Biochemist: The target is the DUF1476 domain-containing protein from Rhizobium: MADFRDRKKAMEDQYFQDAERTLKLKSRHDRLLAKWIAGLIGRDDVAGYADEITDARFKGGGDAGVLSKALADLQAAGHSISEQDVAAKMREFMVEAAEQL

The starting minibinder is: SRSERFERYERLAARLVFRAFRLAEEAMNRGDAERAERILREVQLVIEARREAAERGDEEALEAYLQALLSLRRVLRQR

The predicted pose of the binder on its target:
């Protein structure tokens, strides 16, 4: 019984730790992306903009929500940027985020 | 998109894995060690498939994650 509970506990911890790492990776990515976009659209409150990006992640189904918001904000600021271009930048920032973990 | 699929599977996994740990402990408490071990084995497979899906994100890894979740769900429904 103790052996079973120890193995169960280890699996619970593993599951939680894996989920926490995924969240940290996404959080770092969102901050990098937000900094880049804030510079392009003239948003001085970079931290506040990063919160908006993160909110889009939770409200819009993950990366798709982030992509939609990023594209809309860049286009509203007058940038001729395609969805494909934004997705490419997101991939670049994901690599950078992963390198810093 | 593959990212939307991963997030959907994450929500399903959270529900199933939480229930699985509870049901495995309940089974062990009533002396049904075979069922308790079967549930934990399925959870381990979900954990492994999740890691691959989170790391790779390709169609094969996402499909394996879904299949592990469905397999776990089937085991939980049997008892």
């Amino acid at each position: 019984m103790a052996d079973f509970r120890d193995r169960k506990k280890a699996m619970e911890d593993q599951y939680f730790q894996d989920a926490e790492r995924t969240l940290k990776l996404k959080s770092r990515h969102d901050r990098l992306l937000a900094k880049w976009i804030a510079g392009l659209i003239g948003r001085d409150d970079v931290a506040g903009y990063a919160d908006e990006i993160t909110d889009a992640r939770f409200k819009g189904g993950g990366d798709a929500g982030v992509l939609s918001k990023a594209l809309a904000d860049l286009q509203a600021a007058g940038h001729s940027i395609s969805e494909q271009d934004v997705a490419a930048k997101m991939r670049e920032f994901m690599v950078e985020a992963a390198e810093q973990l | 998109s593959r990212s939307e699929r991963f997030e959907r599977y994450e929500r399903l996994a959270a529900r199933l894995v939480f229930r699985a740990f509870r049901l495995a402990e309940e089974a062990m408490n009533r002396g049904d060690a075979e069922r308790a071990e079967r549930i934990l084995r399925e959870v381990q497979l979900v954990i492994e498939a999740r890691r691959e899906a989170a790391e790779r994100g390709d169609e094969e890894a996402l499909e394996a994650y879904l299949q592990a979740l469905l397999s776990l769900r089937r085991v939980l429904r049997q008892r």

Structural biologist: All structures and outcomes here are computed, and none has been measured in an experiment.

Biochemist: The first step mutates the binder with A54F and E63S. A54, in helix 2, grazes target T22, while E63, in helix 3, has no lasting contact. What happens?

Structural biologist: Predicted binding is stronger, making this the current lead. F54 rests against target T22 and L25, and binder E7 gains a salt bridge to target K26. The ring probably buries surface that alanine cannot reach, though it isn't tested alone.

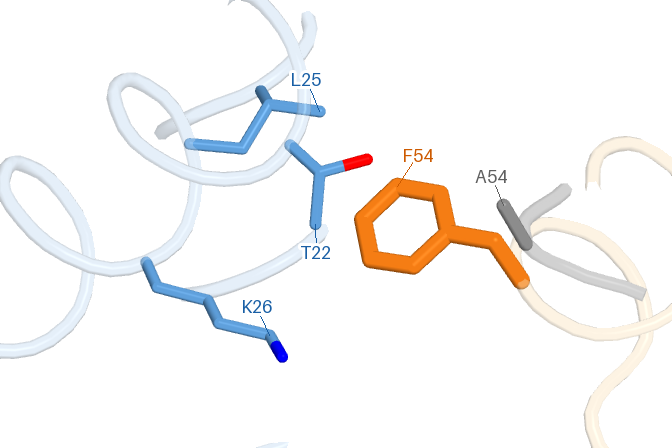
A54F near target T22, L25 and K26, with the old side chain gray, the new orange and target residues blue. Dashes in these pictures mark polar contacts in a single prediction; the text goes by what most predictions agree on, which may be fewer bonds.

Biochemist: Next come M28F, F54R and L69I. M28, in helix 1, touches target F4, F54 covers target T22 and L25, and L69 has no partner.

Structural biologist: The combination is computed to be very unfavorable. F28 meets target F4 and R5. R54 bonds to target D18 and T22 but abandons L25, and binder R51 loses its bridge to D18. The polar contacts may not repay the lost hydrophobic cover.

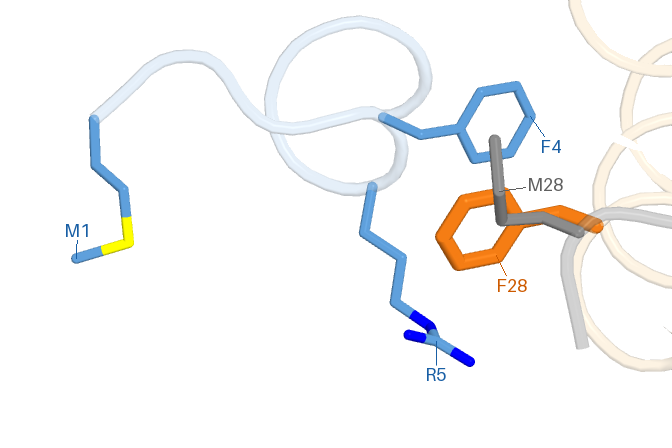
M28F with target M1, F4 and R5.

Biochemist: What about F6Y, E10M and F54Y? F6 skims target K26, E10 holds nothing, and F54 is the ring on target L25.

Structural biologist: Predicted binding is far weaker. The binder cannot be placed reliably, so contacts offer no explanation, even for additions as small as those hydroxyls.

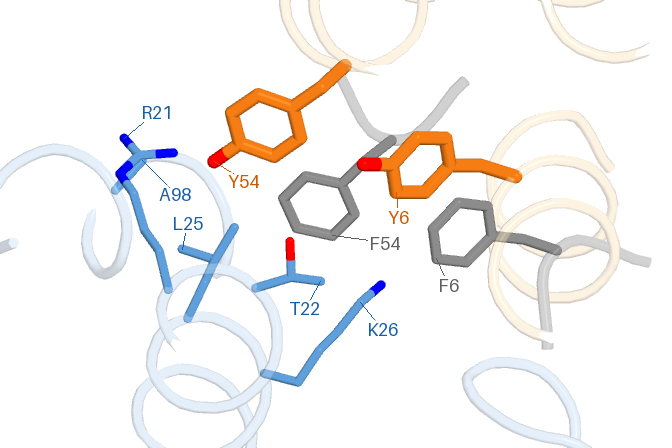
F54Y and F6Y with target R21, T22, L25, K26 and A98.

Biochemist: Now E7D, V17I and E48D. E7 pairs with target K26, V17 leans on target Y15, and E48 is unengaged.

Structural biologist: This is superior by the score and becomes the current lead. D7 trades the salt bridge for a hydrogen bond to target D63's backbone, despite their like charges, while binder S3 loses its bond there. I17 stays on target Y15, perhaps fitting more snugly, and D48 brushes target Q14. They share the credit.

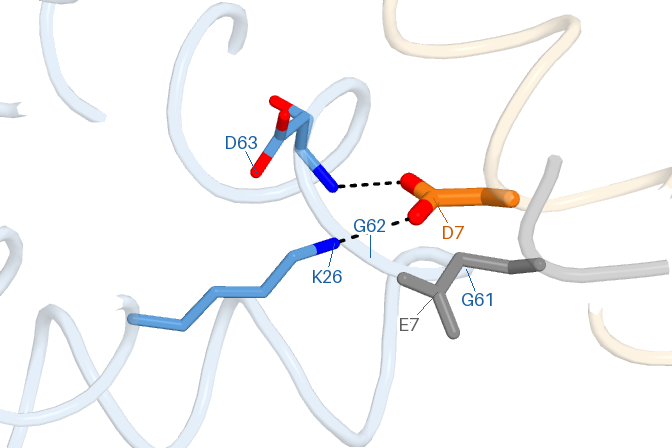
E7D with target K26, G61, G62 and D63.

Biochemist: How do A24I and R50V fare? A24 lightly touches target F4, and R50 hydrogen-bonds to target T22.

Structural biologist: They are predicted to destabilize the complex greatly, and no dependable arrangement emerges. Valine cannot make arginine's bond and isoleucine might crowd target F4, but that is conjecture.

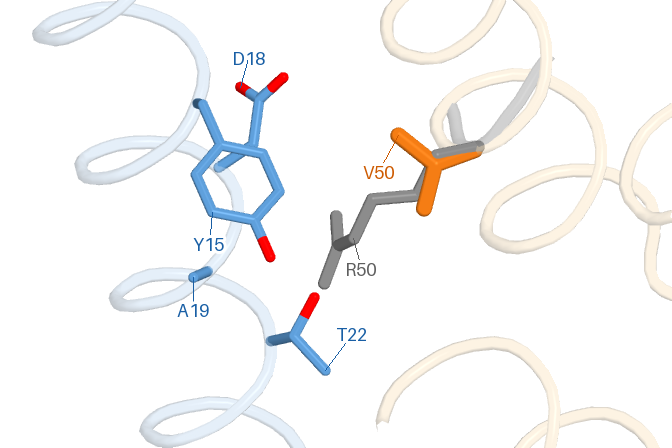
R50V in an overlay with target Y15, D18, A19 and T22.

Biochemist: Take F18L, M28E and R41A. Of the old residues, only M28 has a regular partner, target F4.

Structural biologist: Predicted binding is essentially unchanged, so the current lead stays. L18 grazes target F16 and E28 still touches F4, presumably through the nonpolar stem of its side chain.

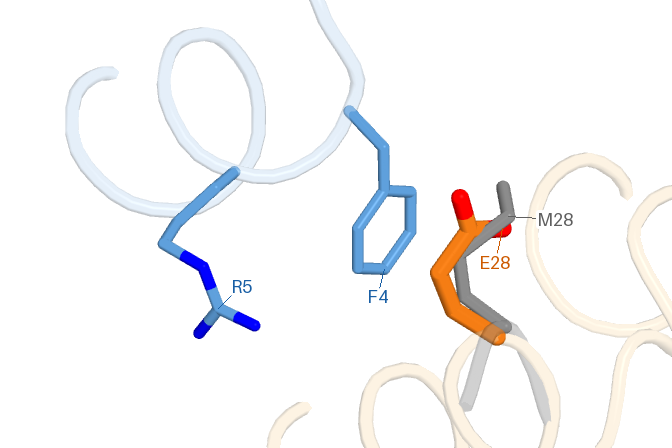
M28E with target F4 and R5.

Biochemist: And F6D with L40M? F6 now has no stable contact, while L40 nestles among target F4, K8 and M11.

Structural biologist: The pair is inferior by the score. M40 keeps those neighbors and binder D7 gains contacts around target G62 to A64, but binder E4 leaves A64 and F54 leaves target L25. That loosening may be the cost.

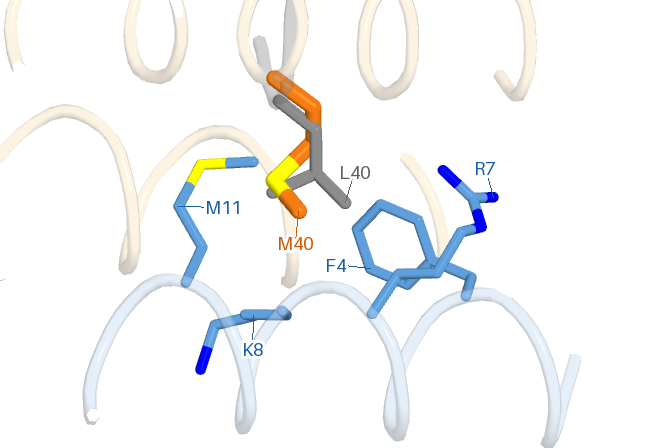
L40M with target F4, R7, K8 and M11.

Biochemist: Another step combines D7N, E25R and L40M. D7 bonds to target D63's backbone, helix 1's E25 bridges target R5 and K8, and L40 sits by target F4, K8 and M11.

Structural biologist: Predicted binding is much weaker. R25 puts a positive charge beside target K8, N7 only skims target G61 and G62, and binder N29 loses target R5. M40 keeps its partners, so the charge reversal is a likely contributor.

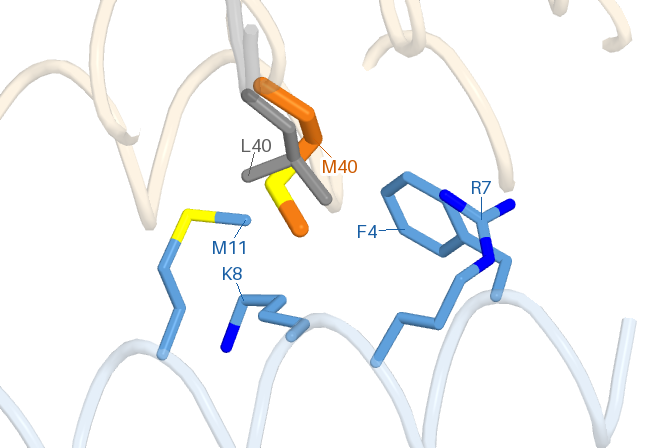
L40M among target F4, R7, K8 and M11.

Biochemist: What of L40Y and R51E? L40 occupies that same niche, and R51, in helix 2, touches target Q14 and bridges D18.

Structural biologist: They are computed to be highly unfavorable, with the binder's placement left uncertain. Tyrosine could be too bulky and glutamate could repel target D18, but no contacts confirm it.

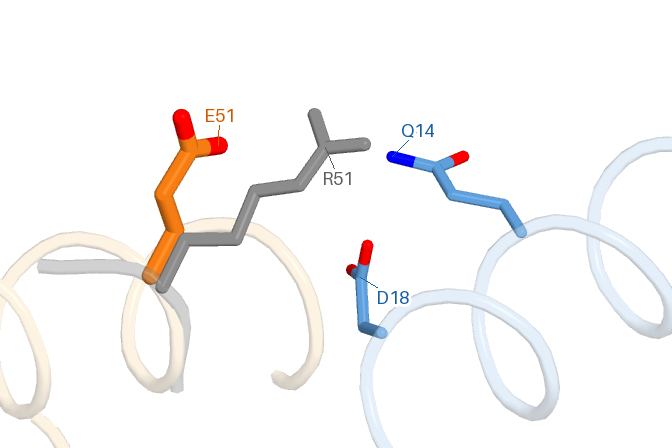
R51E in an overlay with target Q14 and D18.

Biochemist: Then R19E, A20G and M28E, all in helix 1. R19 and A20 lack partners, and M28 lies on target F4.

Structural biologist: These are predicted to stabilize the complex, giving a new current lead. E28 touches target M1 and F4. Binder A24, L40 and Q44 gain contacts with target F4, R7 and Q14, respectively. The helices may settle closer, but M28E also appeared in a neutral step, so it cannot be singled out.

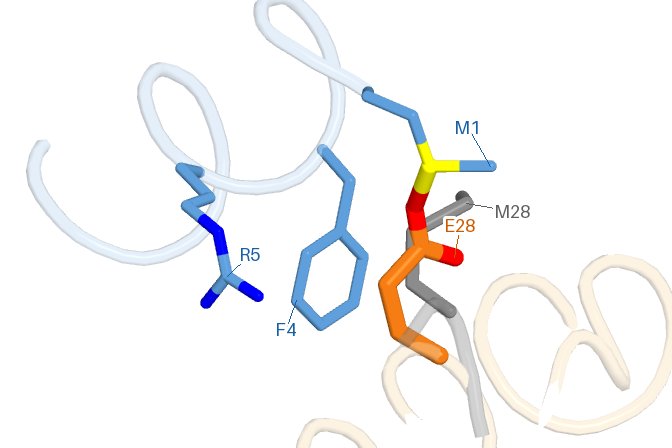
M28E with target M1, F4 and R5.

Biochemist: Consider R11E, A14P and R50Q. R11 bonds to target G61's backbone, A14 brushes target Y15, and R50 lies along Y15 while bonding to T22.

Structural biologist: By the score, that is far inferior. E11 loses its bond, and P14 and Q50 merely graze target Y15. Glutamine probably lacks the reach, and proline may distort helix 1.

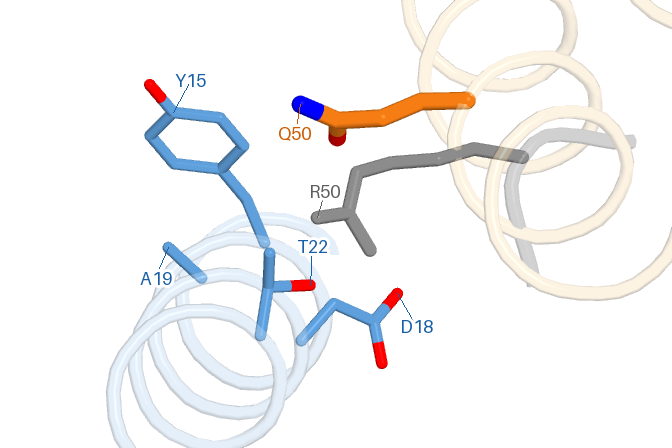
R50Q with target Y15, D18, A19 and T22.

Biochemist: What do R41E, I47Q and R50A do? R41 skims target R7, helix 2's I47 contacts target M11, Q14 and Y15, and R50 holds Y15 and T22.

Structural biologist: Predicted binding becomes much weaker. E41 and A50 engage nothing, Q47 swaps its packing for a bond to target M11's backbone, and binder Q44 and D48 release target Q14. This central patch seems to need nonpolar cover.

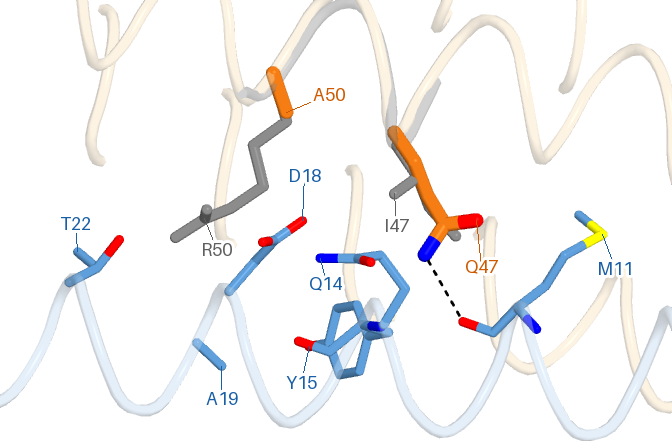
I47Q and R50A with target M11, Q14, Y15, D18, A19 and T22.

Biochemist: Next are D7E, F18E and F54P. D7 holds target D63's backbone, F18 is free, and F54 now touches target T22, L25 and M94.

Structural biologist: The set is computed to be strongly unfavorable. E7 loses the backbone bond, E18 has no partner, and P54 leaves its patch bare. Proline may also disrupt helix 2.

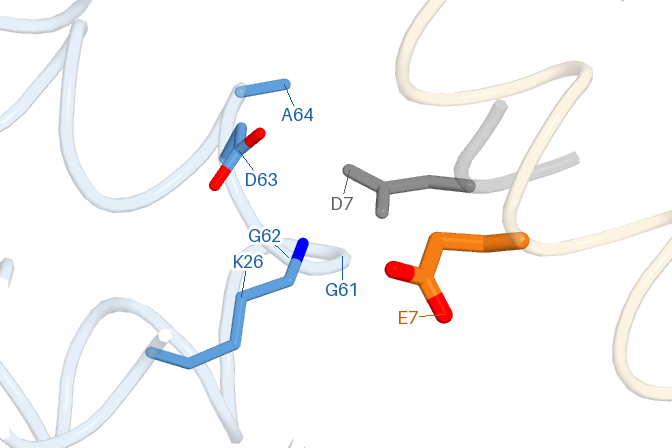
D7E with target K26, G61, G62, D63 and A64.

Biochemist: And A24N, E28D and F54S? A24 touches target F4, E28 touches M1 and F4, and F54 covers T22, L25 and M94.

Structural biologist: The complex is predicted to be greatly destabilized. The binder docks differently, with N24 and D28 disengaged and S54 against target F16. Short polar side chains probably cannot hold either hydrophobic patch.

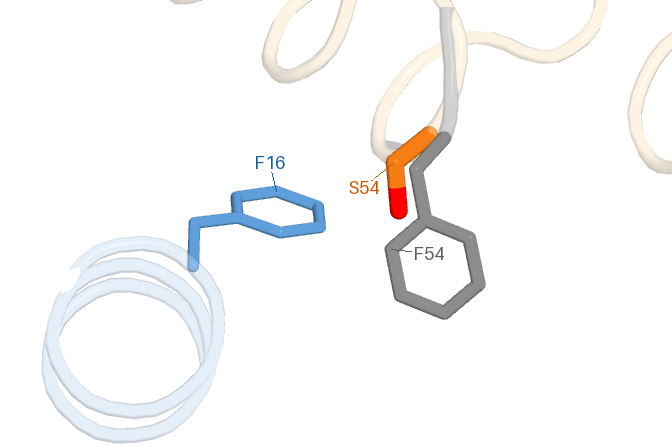
F54S in an overlay with target F16.

Biochemist: How about E25R, E28V and R50N? E25 bridges target R5 and K8, E28 rests on M1 and F4, and R50 holds Y15 and T22.

Structural biologist: Predicted binding is far weaker. V28 keeps its neighbors, but N50 only brushes target D18. R25 touches target F4 and again faces K8, suggesting repulsion in place of attraction.

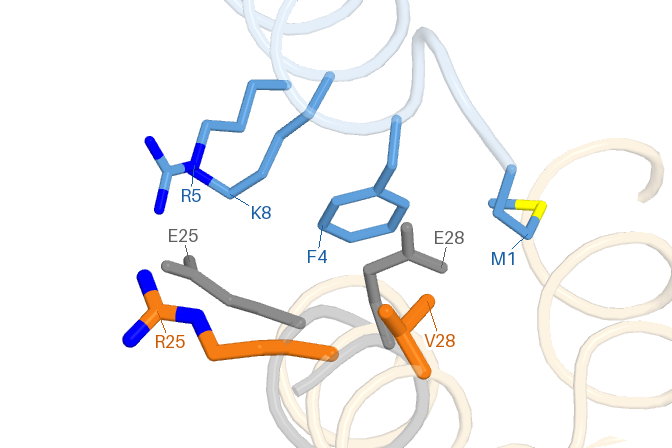
E25R and E28V with target M1, F4, R5 and K8.

Biochemist: Now E25D, L40Y and R51P. E25 pairs with target R5 and K8, L40 contacts F4, R7, K8 and M11, and R51 bridges D18.

Structural biologist: This is markedly inferior by the score. The binder relocates: D25 pairs with target R28 and R31, Y40 has no partner, and P51 grazes target K9 and F16. Shorter reach, extra bulk or a kinked helix could each be responsible.

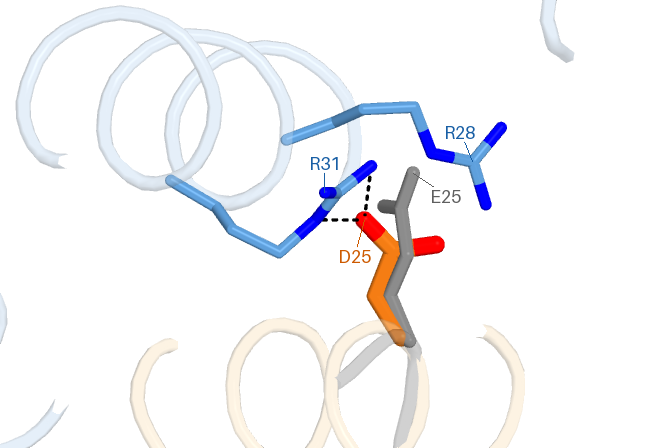
E25D in an overlay with target R28 and R31.

Biochemist: What follows from E25P and Q44V? E25 has those salt bridges, and helix 2's Q44 touches target M11 and bonds to Q14.

Structural biologist: They are computed to be very unfavorable. The binding mode changes and neither new residue engages the target, plausibly because neither can supply the old polar contacts and proline strains helices.

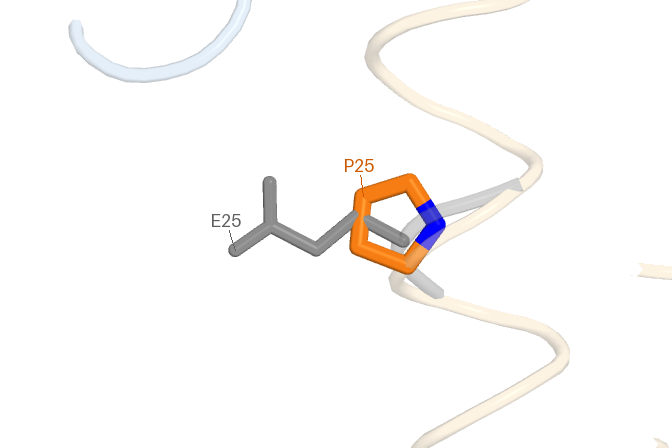
E25P in an overlay, with no target residue near enough to draw.

Biochemist: What about R2S in helix 1 and S71R in helix 3? Neither old residue holds the target.

Structural biologist: Predicted binding is about the same, and the current lead stands. The replacements make no lasting contacts either, which probably explains the indifference.

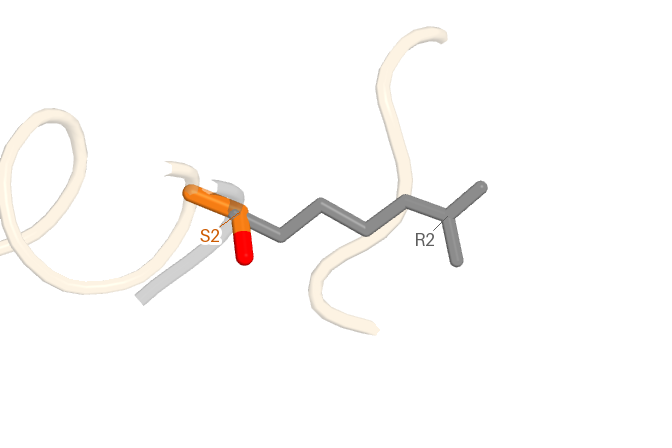
R2S, with no target residue near enough to draw.

Biochemist: Then there are D7R, F18L and A24S. D7 bonds to target D63's backbone, F18 is unengaged, and A24 touches target F4.

Structural biologist: They are predicted to destabilize the complex severely. R7 shifts to target G61 and G62, L18 meets target F16, and S24 stays on F4. Binder E4, L40 and D48 lose contacts, so the longer arginine may upset the fit, though it isn't isolated.

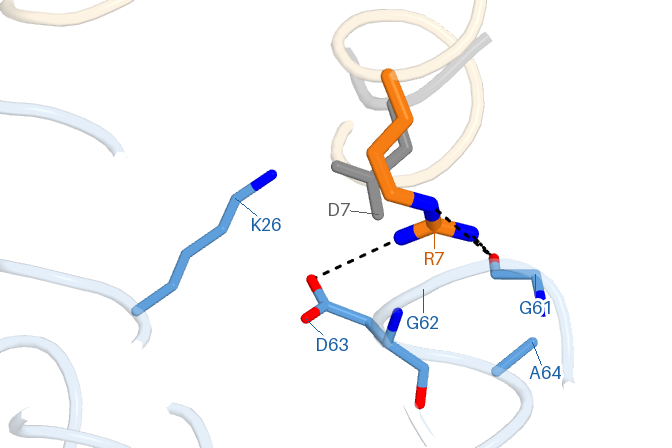
D7R with target K26, G61, G62, D63 and A64.

Biochemist: Which design is best overall?

Structural biologist: The one carrying E7D, V17I, R19E, A20G, M28E, E48D, A54F and E63S. Its predicted binding is far stronger than the start's, with a confidently modelled interface: SRSERFDRYERLAARLIFEGFRLAEEAENRGDAERAERILREVQLVIDARREAFERGDEEALSAYLQALLSLRRVLRQR

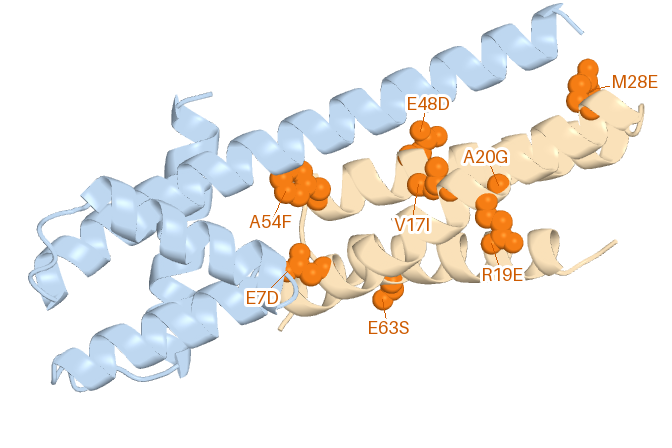
The final complex, with the target pale blue, the binder pale orange and mutated side chains as orange spheres.

Biochemist: So what does this target want from a binder?

Structural biologist: The predictions favor nonpolar cover from helices 1 and 2: binder I17, F21, L40 and I47 along target K8, M11 and Y15, small A24 and A36 beside target F4, and F54 over target T22, L25 and M94.

Around that, they favor binder acids E25 and E37 facing target R5, K8 and R7, and binder R51 and E55 facing target D18 and R21. Hydrogen bonds come from long binder R50 to target T22, binder Q44 and D48 to target Q14, and binder D7 and R11 to the target backbone at D63 and G61.

They disfavor reversing those charges, shortening R50, replacing F54, adding bulk at L40 and putting proline in the interface helices. Since every step combines mutations, these individual preferences remain inferences.